# Design review: an antibody Fv against a Sulfurisphaera DUF4898 domain-containing protein

Target sequence: MVNVESIESSITELLKLYDCKDCHIVNFILIKDIYRFFKFVFDNESTKFIVILPSSNRELEKIIKDIGKNKVRVFYSIDLKENSFIICFCNK

Starting Fv: VH: QVQLQQSGAELVRPGTSVKMSCKAAGYTFTDYEIGWIKQRPGHGLEWIGDIDTDDDKTNYNEKFKVKATLTADTSSVTAYMQLSSLTSEDSAIYYCTRFQVGYFQYWGQGTLVTVSA VL: DIVMTQSPSSLAMSVGQKVTLSCKSSQSLVGKSFTGNYLAWYQQKPGQSPKMLVYFASRRVSGVPDRFIGSGSGTDFTLTISSVQAEDLADYFCQQGVQYPLTFGAGTKLELK

Computed backbone of the complex, before any changes:
Amino acid sequence: MVNVESIESSITELLKLYDCKDCHIVNFILIKDIYRFFKFVFDNESTKFIVILPSSNRELEKIIKDIGKNKVRVFYSIDLKENSFIICFCNK
Amino acid sequence: QVQLQQSGAELVRPGTSVKMSCKAAGYTFTDYEIGWIKQRPGHGLEWIGDIDTDDDKTNYNEKFKVKATLTADTSSVTAYMQLSSLTSEDSAIYYCTRFQVGYFQYWGQGTLVTVSA
Amino acid sequence: DIVMTQSPSSLAMSVGQKVTLSCKSSQSLVGKSFTGNYLAWYQQKPGQSPKMLVYFASRRVSGVPDRFIGSGSGTDFTLTISSVQAEDLADYFCQQGVQYPLTFGAGTKLELK
Repeated sequence: MVNVESIESSITELLKLYDCKDCHIVNFILIKDIYRFFKFVFDNESTKFIVILPSSNRELEKIIKDIGKNKVRVFYSIDLKENSFIICFCNK
Repeated sequence: QVQLQQSGAELVRPGTSVKMSCKAAGYTFTDYEIGWIKQRPGHGLEWIGDIDTDDDKTNYNEKFKVKATLTADTSSVTAYMQLSSLTSEDSAIYYCTRFQVGYFQYWGQGTLVTVSA
Repeated sequence: DIVMTQSPSSLAMSVGQKVTLSCKSSQSLVGKSFTGNYLAWYQQKPGQSPKMLVYFASRRVSGVPDRFIGSGSGTDFTLTISSVQAEDLADYFCQQGVQYPLTFGAGTKLELK
């Protein structure tokens, strides 16, 4: 029952709710260690984050939350490729 | 504070080898890779390779695959690079870096290698 | 290999002027649909090691002054220094982290008049 506009509206609402800007899609081509990617970003930023994972790849959430703790919120999108995710930098 | 302390300058002859060190401090050594960068005077920067200090896996630029050998010793918290069969083209400053996900955030002070007949 | 082309090769500026450095990649660093460019900018002052200023094309590293502004996507990237200071005398390099071999631009030398 969910269409593309409904999914995009949910993402837009999340970004507005948490005052998020500067979103990036990340592909795994050069990232050999997802753990090290999130450790790098979370160590270098004092902001909060939203990470949007592909619905087909749910195993990363625990790793991301273990590193980010209260700095990160994880959501899912059916529209993302298995080997990609979105990370946004948020004020809230 | 993150620090990468490199070994001192080397004056060597063609056809020999040199091994330089990069001692890390201020962070958990096995959490990050060590990258190595070549800079010739007046030239840009060339990525030589990187080593995963947790499992010793390496990635090399094909241009340096025969020239350079990367190793790491977790007990001494030190990464090493050996350059073999030295020529004048190997005269450069060599940096070690804390490498992560394609970026070089922290850099050592560099080791100057001079190859002279 | 992804070739990184920087322009100009050198530039002389007065304190307080705005400078824009260009970096172009031979291949898209992210594809067509989103930002998320694996591009970094480094500053190398005379006699010093390079220092990372910007990652993800636009994210300033902690402690880097606000006057350094990275932007761009795909193949075209810029580093802008909104008001050049005396301590900004340096070489500036861009670098892609998308694929091996990791590659740098040839650099832009910033000189002060």

The site spans the target's helical stretch from K32 to N44, strand residues D22, H24 to N27 and F89, and loop residues F28 and E45 to T47. Numbering is sequential along each chain, without an antibody numbering scheme. Every structure and outcome is computed, and none has experimental confirmation. The starting Fv is the first lead.

## Heavy E to L at position 33, light G to I at position 36

This candidate's predicted binding is weaker than the current lead's. Heavy E33 only grazes target R36, as light G36 does target H24. With no reliable pose for the candidate, the cause stays open.

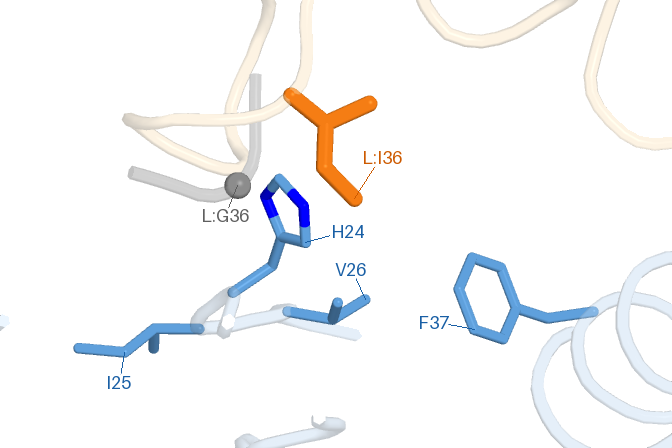
Light G to I at position 36 beside target H24, I25 and V26, with the old side chain gray, the new one orange and target residues blue. Throughout, dashed lines are the polar contacts of just the one model drawn; the text goes by what most predictions agree on, which may be fewer bonds.

## Light F to Y at position 34, G to A at position 36, R to F at position 59

Note on these substitutions: predicted binding goes down. Light R59 forms salt bridges with target D22 and E45, which phenylalanine cannot do. That may matter more than the marginal contacts of light F34 and G36, but the candidate's pose is uncertain.

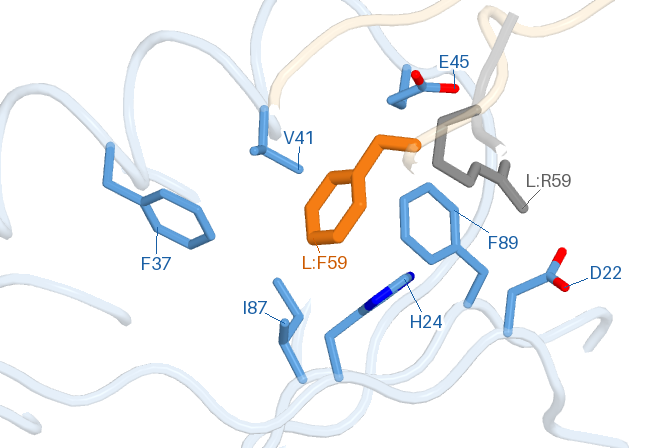
Light R to F at position 59, with target D22, E45 and F89.

## Light G to V at position 36, L to I at position 102

The predicted outcome against the current lead is a loss. Light L102 has no steady target contact and light G36 very little. The loop may need glycine's flexibility, though no dependable pose is available to check.

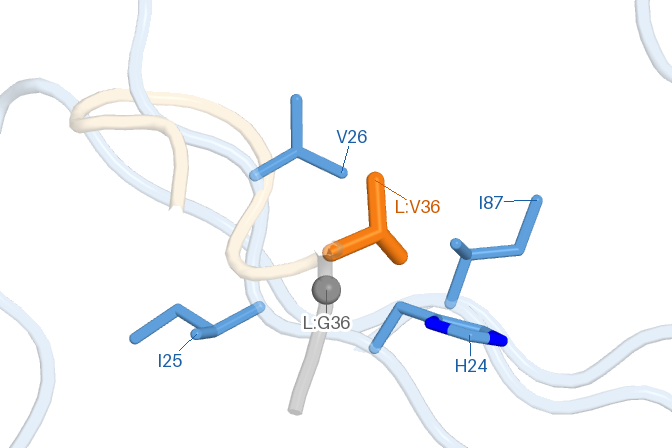
Light G to V at position 36, overlaid on the lead's pose near target H24, I25 and V26.

## Heavy Y to W at position 32, light N to Y at position 37

This candidate's modelled binding is on par with the current lead's, which stays. Heavy Y32 packs against target K39 and hydrogen-bonds to D43; tryptophan gives up that bond and spreads across target R36, K39 and F40. Light Y37 just reaches target H24, and heavy E33 gains a salt bridge to target R36. The changes appear to cancel.

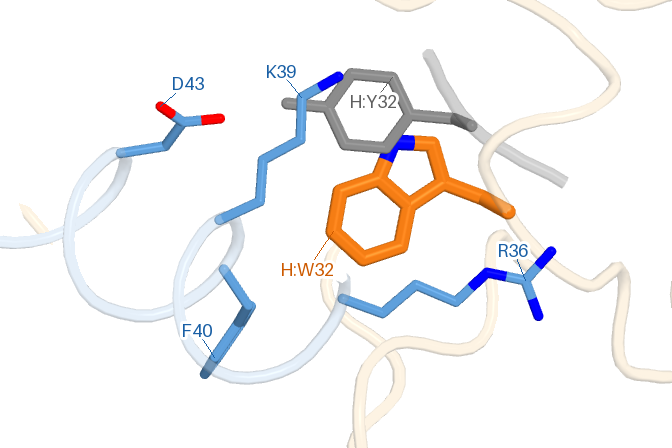
Heavy Y to W at position 32, with target R36, K39, F40 and D43.

## Light F to L at position 56, S to N at position 58

Note on this pair: predicted binding goes up, and both substitutions enter the lead. Light L56 keeps phenylalanine's contact with target F37 and adds F89. Light N58 hydrogen-bonds to target D22 and H24, where serine made no steady contact, plausibly because the amide reaches farther.

Elsewhere, light Y38 gains target F37, heavy V101 trades target F40 for R36, and heavy T30 and Q105 lose hydrogen bonds. Neither substitution can take sole credit.

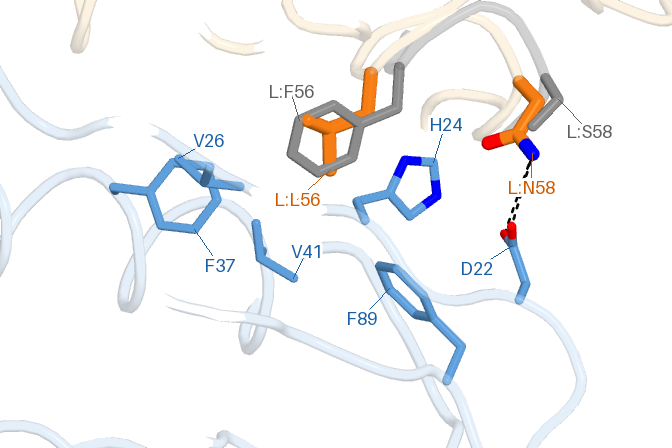
Light F to L at position 56 and S to N at position 58, with target D22, H24, F37 and F89.

## Heavy V to D at position 101, light N to P at position 58

Against the current lead, the computed outcome is a large loss. Heavy V101 packs against target D33, R36 and F37, so aspartate would put charge beside an acid and an aromatic ring. Proline cannot reproduce light N58's hydrogen bonds. Both explanations are inferences, since the pose is unresolved.

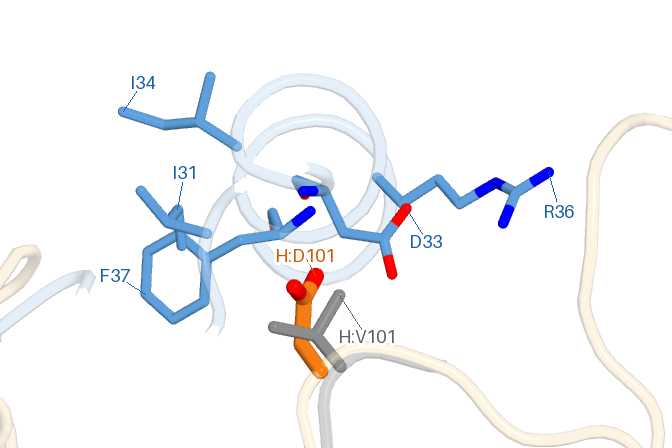
Heavy V to D at position 101, overlaid on the lead's pose near target D33, R36 and F37.

## Heavy Y to Q at position 32, light S to F at position 33, light R to Y at position 59

This candidate is predicted to bind far more weakly than the current lead, where heavy Y32 only brushes the target and light S33 makes a backbone hydrogen bond to target N27. Losing light R59's charge is a plausible cause, but no trustworthy pose supports it.

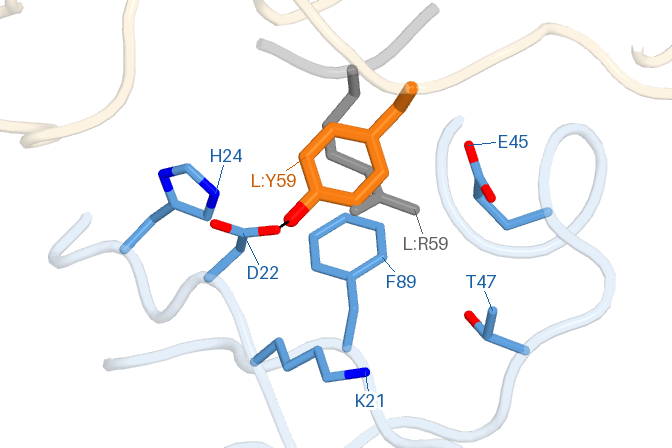
Light R to Y at position 59, with target D22, E45 and F89.

## Heavy T to W at position 30, light R to L at position 59

Note on this pair: predicted binding drops sharply. Leucine might preserve light R59's packing against target F89, but not its salt bridges. Tryptophan adds bulk where heavy T30 skims target R36. The model settles on no pose.

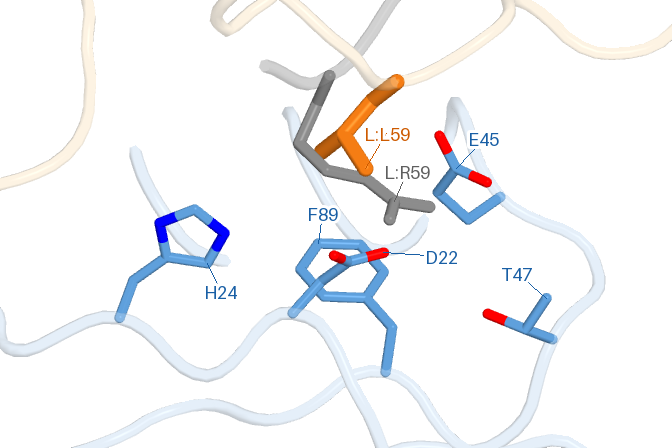
Light R to L at position 59, with target D22, E45 and F89.

## Heavy Y to Q at position 32, light S to Y at position 33, light V to A at position 61

The predicted outcome is a large loss against the current lead, with no reliable pose. Light V61 makes only glancing contact with target N44. Light R59 is intact here, so heavy Q32 or an aromatic at light 33 could also account for the earlier loss that combined them with light Y59.

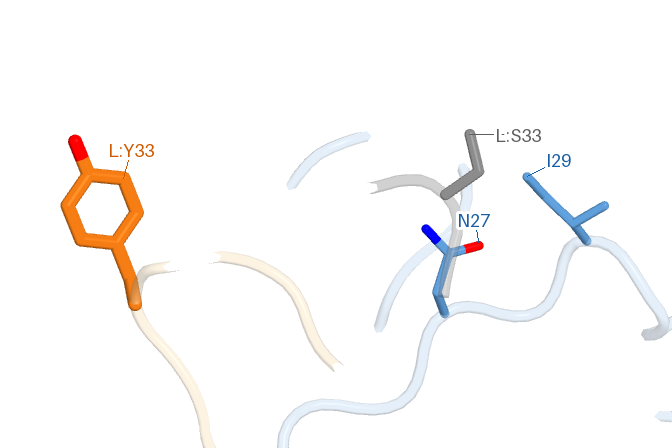
Light S to Y at position 33, overlaid on the lead's pose near target N27 and I29.

## Light F to Q at position 34, N to A at position 58, R to K at position 60

This candidate's computed binding is weaker than the current lead's. Light A58 loses the hydrogen bonds to target D22 and H24, and light K60 loses a backbone hydrogen bond to target N44. Light Q34 stays peripheral. Heavy T30 regains its backbone bond to target R36, apparently too little to compensate.

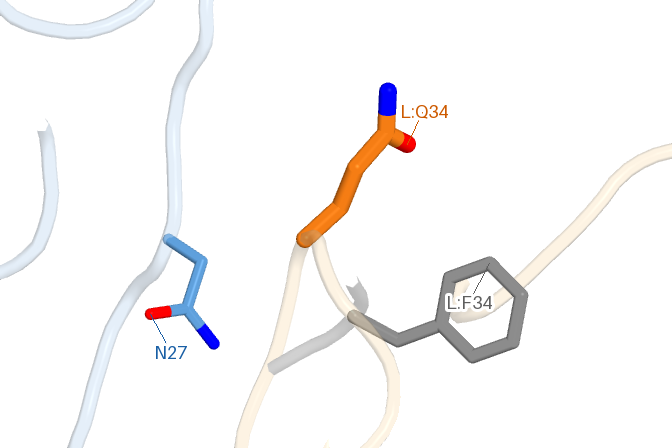
Light F to Q at position 34, with target N27.

## Heavy D to E at position 52, light F to Q at position 34, light Y to F at position 38

Note on these substitutions: predicted binding rises sharply, and all three join the lead. Heavy D52 scarcely reaches target R36 in the preceding lead, whereas the longer glutamate forms salt bridges with target K32 and R36. Light F38 keeps tyrosine's packing against target V26 and F37 and adds F28; dropping the hydroxyl may suit this nonpolar patch.

Light Q34 also packs against target F28. It appeared in the previous, losing candidate too, so its own contribution is unclear.

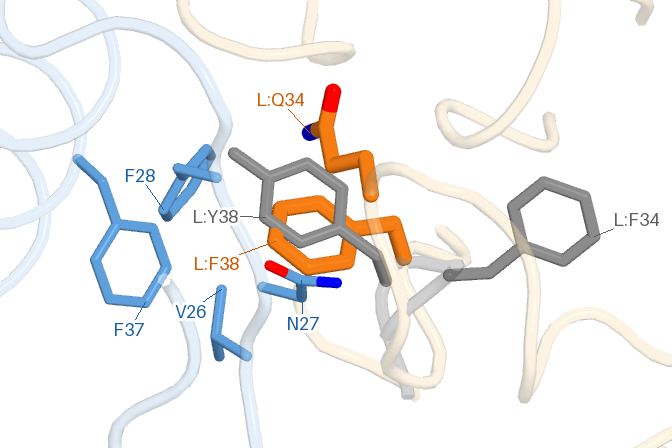
Light Y to F at position 38 and F to Q at position 34, with target V26, F28 and F37.

## Light V to I at position 61, S to R at position 62

Against the current lead, the modelled outcome is a gain, and both substitutions are kept. Light I61 packs against target F40 and N44, where the shorter valine only grazed N44. Light R62 retains serine's backbone hydrogen bond to target N44, packs against it, and hydrogen-bonds to the backbone of target D43 and E45. Arginine likely suits the exposed carbonyls at this helix end.

Heavy Q105 regains its bond to target N44, while light Y55 and R60 lose theirs.

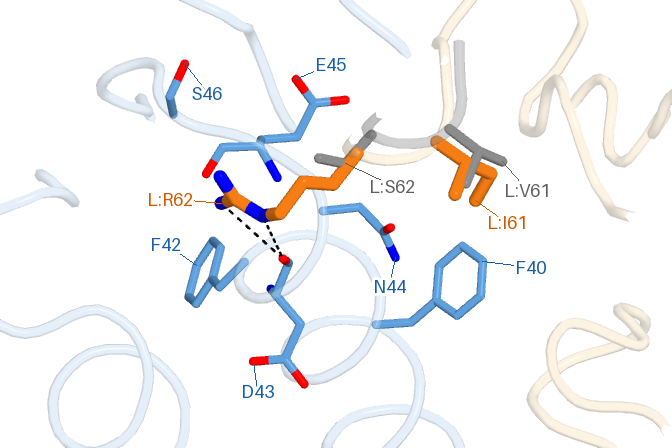
Light S to R at position 62 and V to I at position 61, with target F40, D43, N44 and E45.

## Heavy Y to S at position 103, light L to Y at position 56

This candidate's predicted binding is far weaker than the current lead's. Serine gives up nearly all of heavy Y103's packing against target F40, the clearest direct loss. Light Y56 keeps leucine's contacts with target H24 and F37, though its bulk may disturb neighbours. Heavy Q100 and V101 lose contacts with target R36, and light F38 with target V26.

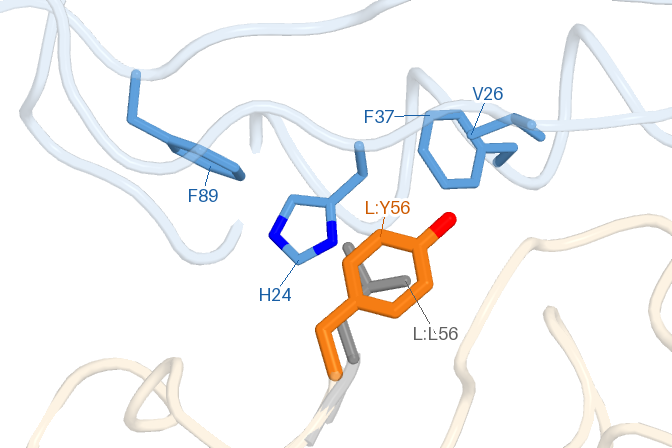
Light L to Y at position 56, with target H24, V26 and F37.

## Light F to P at position 38, R to Y at position 59

Note on this pair: predicted binding falls steeply. Light P38 loses the ring's packing against target V26, F28 and F37. Light Y59 still contacts target D22, E45 and F89, but a neutral hydrogen bond to D22 replaces the salt bridges. Nearby light Y55, L56 and N58 also shed contacts. Either substitution could be responsible.

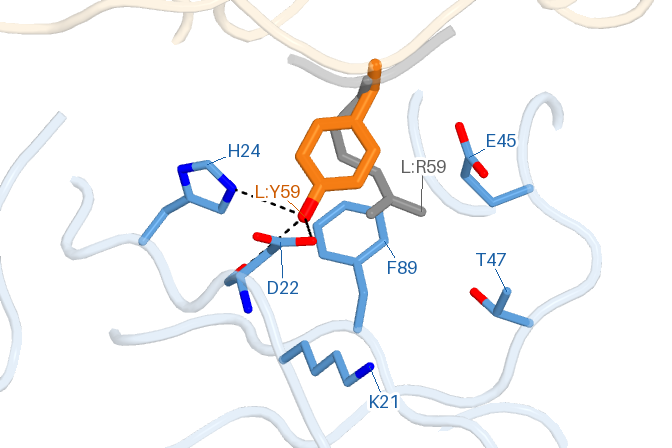
Light R to Y at position 59, with target D22, E45 and F89.

## Heavy Q to S at position 100, light G to F at position 36

The computed outcome against the current lead is a loss. Heavy Q100 hydrogen-bonds to target R36's backbone and packs against target R36 and F40; serine seems too short for either role. Light F36 only brushes target V26 and N27, while light F38 loses target F28.

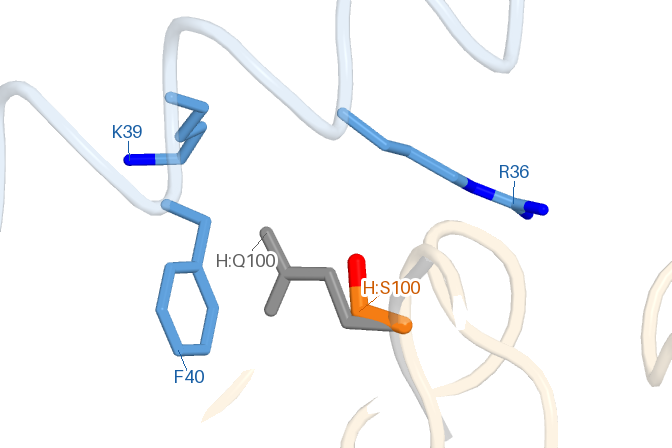
Heavy Q to S at position 100, with target R36, K39 and F40.

## Light Y to F at position 55, L to A at position 56, I to L at position 61

This candidate is expected to bind far more weakly than the current lead. Light F55 keeps target F40 but lacks the hydroxyl that bonds to target E45. Light A56 loses target F37, and light L61 loses target F40, suggesting that both size and branching matter. Light F38 and R62 also lose contacts.

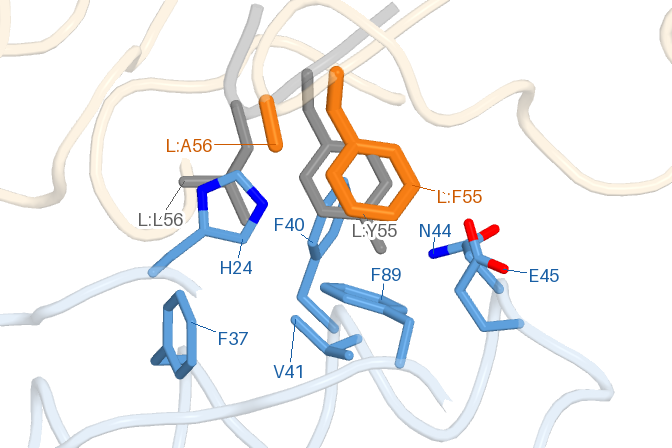
Light Y to F at position 55 and L to A at position 56, with target H24, F37, F40 and E45.

## The resulting design

The best design carries heavy E52 and light Q34, F38, L56, N58, I61 and R62. It has a confidently modelled interface and far stronger predicted binding than the start.

Final Fv: VH: QVQLQQSGAELVRPGTSVKMSCKAAGYTFTDYEIGWIKQRPGHGLEWIGDIETDDDKTNYNEKFKVKATLTADTSSVTAYMQLSSLTSEDSAIYYCTRFQVGYFQYWGQGTLVTVSA VL: DIVMTQSPSSLAMSVGQKVTLSCKSSQSLVGKSQTGNFLAWYQQKPGQSPKMLVYLANRRIRGVPDRFIGSGSGTDFTLTISSVQAEDLADYFCQQGVQYPLTFGAGTKLELK

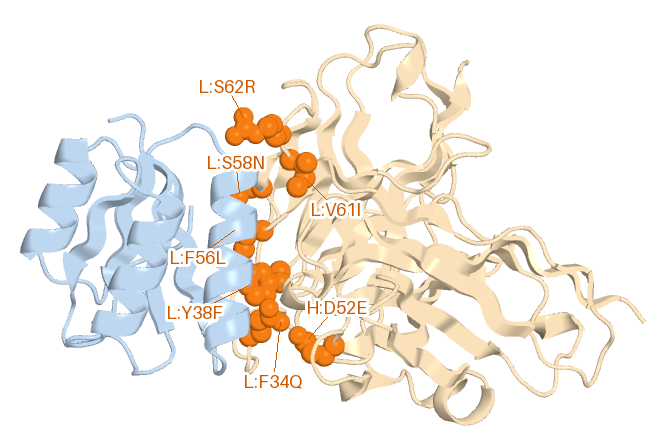
The final complex, with the target pale blue, the binder pale orange and side chains that differ from the start as orange spheres.

## What the target wants

The predictions favor a well-covered nonpolar centre. Target F40 takes an aromatic at heavy 103 and light 55, glutamine at heavy 100 and isoleucine at light 61. Target F37 takes valine at heavy 101, leucine at light 56 and phenylalanine at light 38, which also covers target V26 and F28.

Around that centre, they favor complementary charges and hydrogen bonds: acids at heavy 33, 52 and 54 for target K32 and R36, arginine at light 59 for target D22 and E45, asparagine at light 58 for target D22 and H24, and arginine at light 62 for the target's helix end.

They argue against neutralizing light 59, shrinking the central side chains to alanine or serine, introducing proline at light 38 or 58, placing an acid at heavy 101, and replacing light G36. Because substitutions always come in groups, these preferences remain inferences.